# Design review: an antibody Fv against a bacterial HEPN domain-containing protein

Target, a bacterial HEPN domain-containing protein: MSLEESERKELISYRLDEARETIADVQLLIDNDRLRAAVNRIYYGMFYSLLALGLAYQFETSKHQQLLGWFNKNFIHEGLIDPKFGKIINKASNRRTQGDYESYVEFNKEVILEMFVEMQEFISEIERCLNQE

Starting design: VH: QVQLVQSGAEVKKPGASVKVSCKASGYGLILQAYHWVRQAPGQGLEWMGRISLYYGNTKYAPRLQDRVTMTRDTSTSTVYMELSSLRSEDTAVYYCARGDGAGAGPGGYWGQGTTVTVSS VL: DVVMTQSPLSLPVTLGQPASISCKSSQSLLDSQGDNDVNWFQQRPGQSPRRLIYEASNRASGVPDRFSGSGSGTDFTLKISRVEAEDVGVYYCMQSLSTLKTFGQGTRLEIK

The site comprised a target loop running from His77 to Asp82 and the helical surfaces around Tyr57, Lys73 and Cys129. In the starting design, VH covered Tyr57, Leu80 and Cys129, while VL surrounded Lys73 with acidic side chains and reached His77 and Glu78.

Binder residues are marked VH or VL, and unmarked residues belong to the target. Numbering is sequential along each chain. All structures and binding outcomes were computed predictions, and none was measured experimentally.

## 1. VH Leu29Thr and VH Ile30Phe

In CDR-H1, VH Leu29 rested against Ala56 and Tyr57, and VH Ile30 against Cys129 and Gln132. Predicted binding by the variant fell far behind that of the starting design, which remained the working design.

The complex could not be modelled with confidence. A smaller, polar threonine may have given up hydrophobic contact, or phenylalanine may have been too bulky, but the effects were not separated.

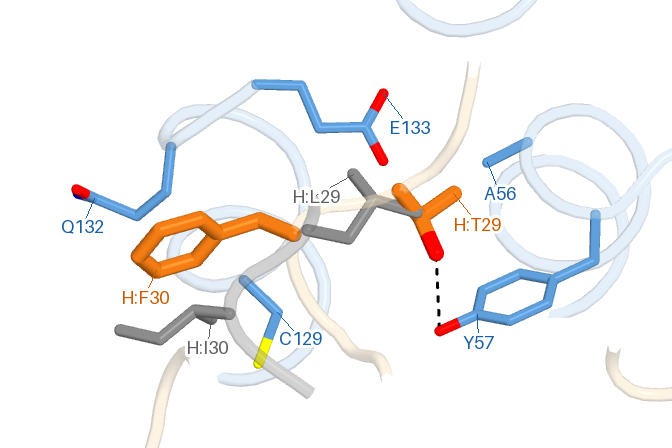
VH Leu29Thr and VH Ile30Phe, with old side chains in gray, new ones in orange, and target residues including Ala56, Tyr57, Cys129 and Gln132 in blue. The close-ups each come from a single predicted structure, whose polar contacts are dashed; the description keeps to bonds found in a majority of the models.

## 2. VH Ser52Ile and VH Tyr54Ile

In CDR-H2, VH Ser52 touched Leu80, while VH Tyr54 hydrogen-bonded to Glu125 and Arg128 and lay against Cys129. With both substitutions present, the binder's hold was predicted to loosen, and the pair was dropped.

VH Ile52 still met Leu80, but VH Ile54 reached only Gln132, and VH Leu29 lost contact with Tyr57. Isoleucine cannot reproduce tyrosine's side-chain hydrogen bonds, which plausibly contributed.

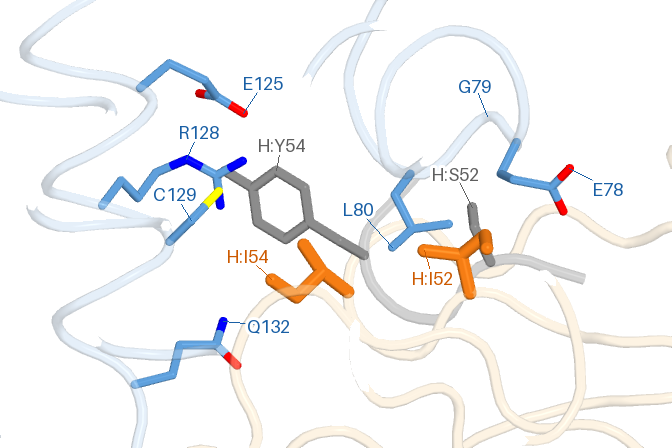
VH Ser52Ile and VH Tyr54Ile, shown with Leu80, Glu125, Arg128, Cys129 and Gln132.

## 3. VH Gln32Glu and VL Thr99Val

VH Gln32 only grazed Tyr57 and Leu80, and VL Thr99 in CDR-L3 sat against His77. The variant showed rough parity in predicted affinity with the working design and was not adopted.

VH Glu32 settled against Tyr57, and VL Val99 kept the His77 contact. Valine resembles threonine in shape, so that contact probably did not require a hydroxyl.

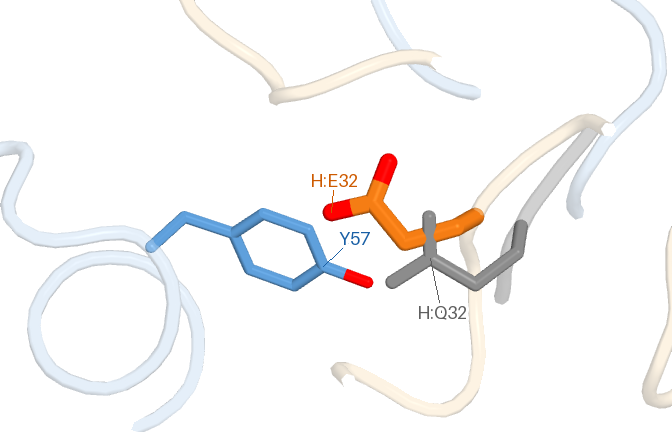
VH Gln32Glu, shown with Tyr57.

## 4. VH Leu29Ile

This substitution replaced the leucine lying against Ala56 and Tyr57 with its isomer. The variant was computed to bind less strongly than the working design, so leucine stayed.

VH Ile29 made no stable target contact. Isoleucine branches closer to the backbone, which suggests that this patch needed leucine's shape as well as its hydrophobicity.

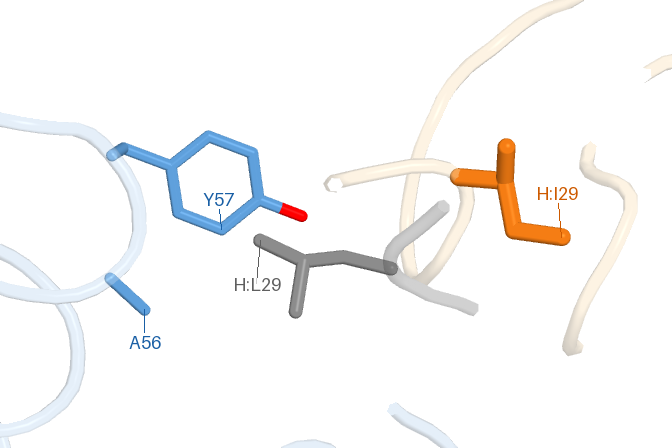
VH Leu29Ile, shown with Ala56 and Tyr57.

## 5. VH Gln32Asn and VH Ala102Ile

VH Gln32 brushed Tyr57 and Leu80, while VH Ala102 in CDR-H3 had no consistent contact. Predicted binding surpassed that of the working design, and both substitutions were carried forward.

VH Asn32 hydrogen-bonded to Tyr57, and VH Ile102 lightly touched Asn74. The shorter amide may have been better placed for bonding, but isoleucine could also have helped, and neither was tested alone.

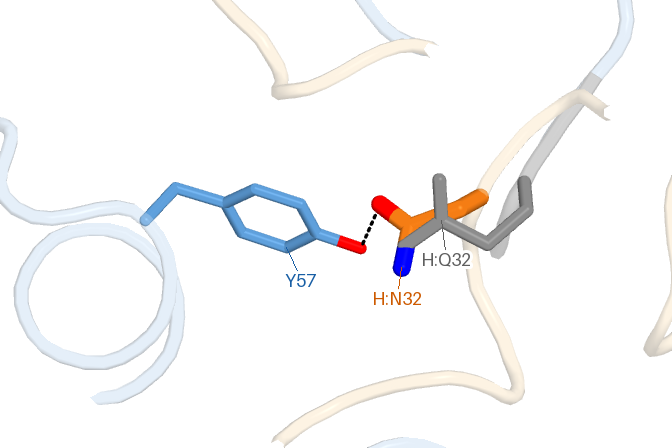
VH Gln32Asn, shown with Tyr57.

## 6. VH Gly101Tyr

VH Gly101 in CDR-H3 hydrogen-bonded through its backbone to Trp70. With tyrosine there, the modelled hold loosened greatly, and glycine was retained.

No reliable binding arrangement emerged. Glycine permits close approach and unusual backbone angles, and a large ring might have prevented either.

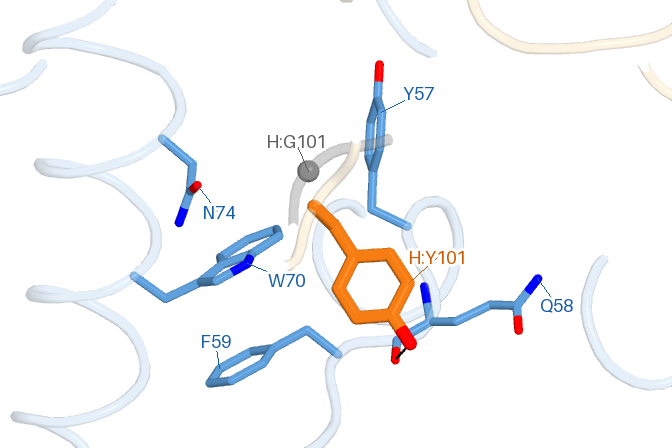
VH Gly101Tyr, shown with Tyr57, Phe59, Trp70 and Asn74.

## 7. VL Lys101Asn

VL Lys101 in CDR-L3 formed a salt bridge with Glu78. After the substitution, the binder showed a large loss in predicted affinity, and the working design stood.

VL Asn101 had no lasting contact with the target. Being shorter and neutral, it presumably could neither reach Glu78 nor balance its charge.

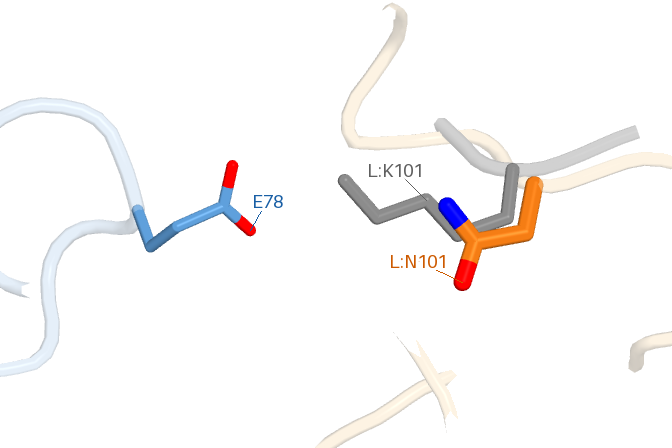
VL Lys101Asn, shown with Glu78.

## 8. VH Tyr54His and VL Glu55Ser

In the working design, VH Tyr54 lay across Glu125, Arg128 and Cys129 and hydrogen-bonded to Arg128. VL Glu55 in CDR-L2 formed a salt bridge with Lys73. The variant was predicted to bind far less strongly and was set aside.

VH His54 kept only its contacts with Arg128, VL Ser55 scarcely reached Lys73, and VH Asn32 lost its bond to Tyr57. Reduced packing and lost polar interactions could each have contributed.

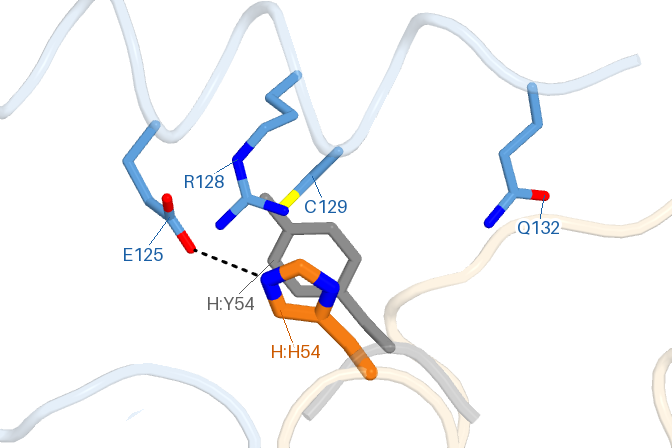
VH Tyr54His, shown with Glu125, Arg128, Cys129 and Gln132.

## 9. VH Asn32Gly and VH Tyr54Asn

VH Asn32 hydrogen-bonded to Tyr57, and VH Tyr54 spanned Glu125, Arg128 and Cys129. Computed binding trailed that of the working design by a wide margin, so neither substitution was kept.

VH Gly32 only skimmed Tyr57 and Leu80, although VH Leu31 gained packing against Tyr57. VH Asn54 still bonded to Arg128 but lacked the ring's packing. That bond apparently could not offset the combined losses.

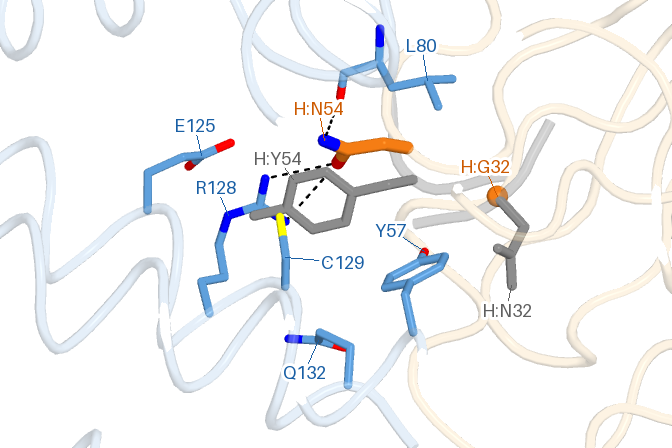
VH Asn32Gly and VH Tyr54Asn, shown with Tyr57, Leu80, Glu125, Arg128 and Cys129.

## 10. VH Gly28Ile

VH Gly28 in CDR-H1 had no regular target contact. With isoleucine present, the predicted hold stayed about the same, and the working design kept glycine.

VH Ile28 just reached Gln132, and VH Arg50 gained contact with Leu80. The position probably lay too near the rim for added bulk to matter.

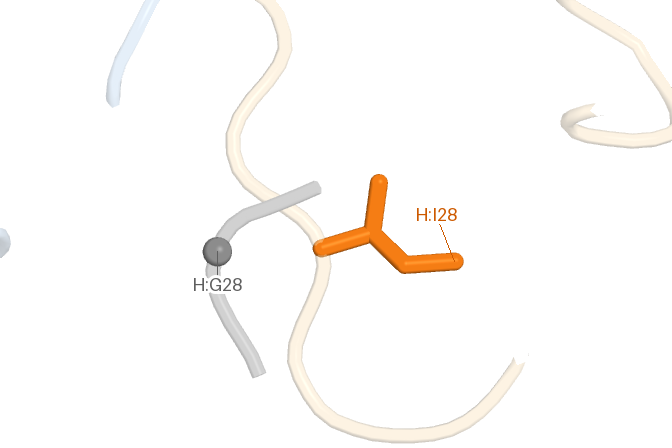
VH Gly28Ile, with no target residue close enough to be drawn.

## 11. VH Tyr54Thr

Here the tyrosine covering Glu125, Arg128 and Cys129 was replaced alone. The binder showed a large loss in expected affinity, and tyrosine stayed.

VH Thr54 did not engage the target steadily. Threonine has a hydroxyl but lacks the ring's reach and surface. Every variant at this position was consistent with a need for both broad packing and hydrogen bonding.

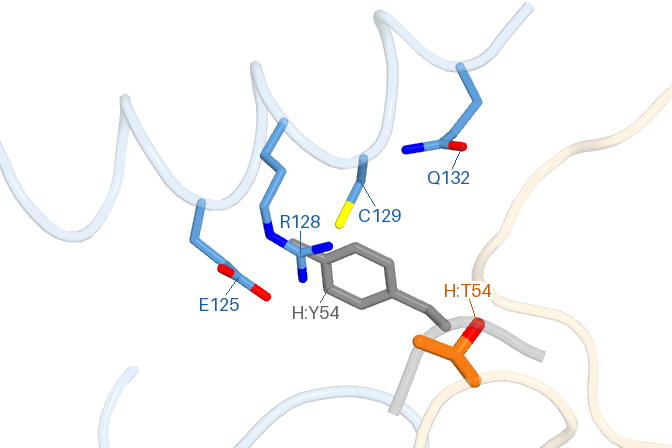
VH Tyr54Thr, shown with Glu125, Arg128, Cys129 and Gln132.

## 12. VH Ser52Met

VH Ser52 touched Leu80 only lightly in the working design. The variant was modelled as binding far less strongly and was discarded.

VH Met52 made fuller contact with Leu80, so the contacts did not explain the loss. Both larger residues tried here appeared in poorer variants, perhaps because bulk disturbed CDR-H2.

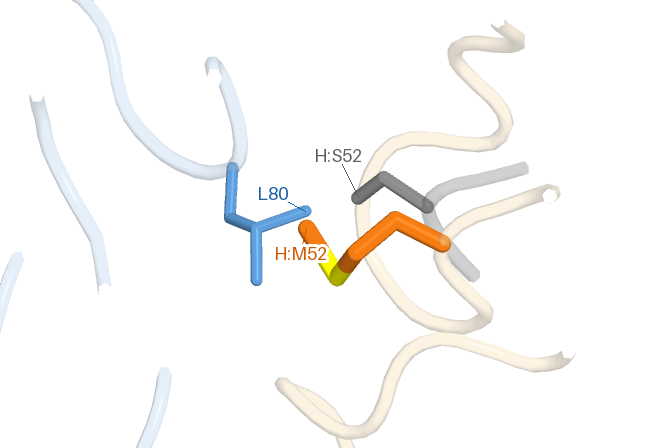
VH Ser52Met, shown with Leu80.

## 13. VL Gln33Asn

VL Gln33 in CDR-L1 rested on Gly69. Predicted binding by the variant exceeded that of the working design, and the substitution was carried forward.

VL Asn33 kept that contact and added a hydrogen bond to the Gly69 backbone. Elsewhere, VH Tyr54 gained contact with Gln132 and VH Leu31 lost contact with Ile81. Glycine leaves a helix backbone accessible, and the shorter amide probably met it at a better distance.

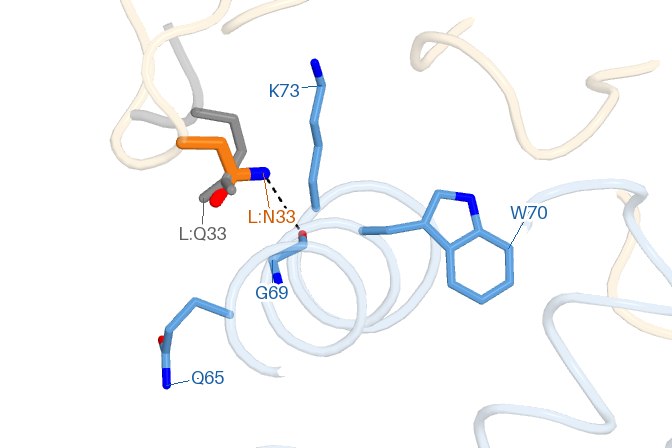
VL Gln33Asn, shown with Gln65, Gly69, Trp70 and Lys73.

## 14. VH Tyr55Arg

VH Tyr55 in CDR-H2 lay against Leu80 and Ile81 and hydrogen-bonded to Glu125. With arginine present, the hold was predicted to tighten, and the variant became the working design.

VH Arg55 preserved the packing and bonded to the Gly79 backbone. VH Tyr54 left Gln132 and gained packing and a hydrogen bond with Glu125. Arginine likely suited this loop because its stem could cover hydrophobic residues while its tip reached a backbone carbonyl.

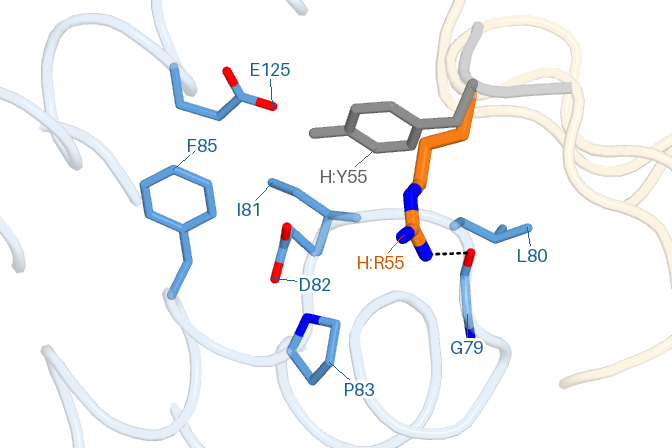
VH Tyr55Arg, shown with Gly79, Leu80, Ile81 and Glu125.

## The final design

Best design overall: VH: QVQLVQSGAEVKKPGASVKVSCKASGYGLILNAYHWVRQAPGQGLEWMGRISLYRGNTKYAPRLQDRVTMTRDTSTSTVYMELSSLRSEDTAVYYCARGDGIGAGPGGYWGQGTTVTVSS VL: DVVMTQSPLSLPVTLGQPASISCKSSQSLLDSNGDNDVNWFQQRPGQSPRRLIYEASNRASGVPDRFSGSGSGTDFTLKISRVEAEDVGVYYCMQSLSTLKTFGQGTRLEIK

It carried VH Gln32Asn, VH Tyr55Arg, VH Ala102Ile and VL Gln33Asn, and was predicted to bind far better than the start. Its interface was modelled confidently, although the bond from VH Asn32 to Tyr57 was not among the final contacts.

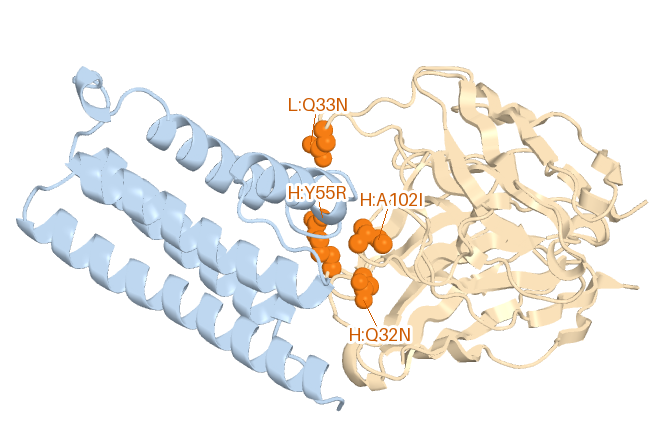
The final complex, with the target in pale blue, the binder in pale orange, and side chains that differ from the start as orange spheres.

## What this target wants from a binder

The predictions favored closely fitted packing: leucine at VH 29 against Ala56 and Tyr57, and tyrosine at VH 54 across Glu125, Arg128 and Cys129. Hydrophobic VH Ile30 and VH Leu31 also met Cys129, though neither was varied alone.

They favored complementary charge, most clearly lysine at VL 101 opposite Glu78. VL Asp31, VL Asp35, VL Asp37 and VL Glu55 paired with Lys73, but their individual worth was not isolated.

Predicted gains came with side chains that bonded to the target's backbone while preserving packing: asparagine at VL 33 and arginine at VH 55. Asparagine at VH 32 and isoleucine at VH 102 were favored as a pair.

The predictions argued against bulk at VH 52 or VH 101, branching near the backbone at VH 29, smaller replacements for VH Tyr54, and a short neutral residue at VL 101.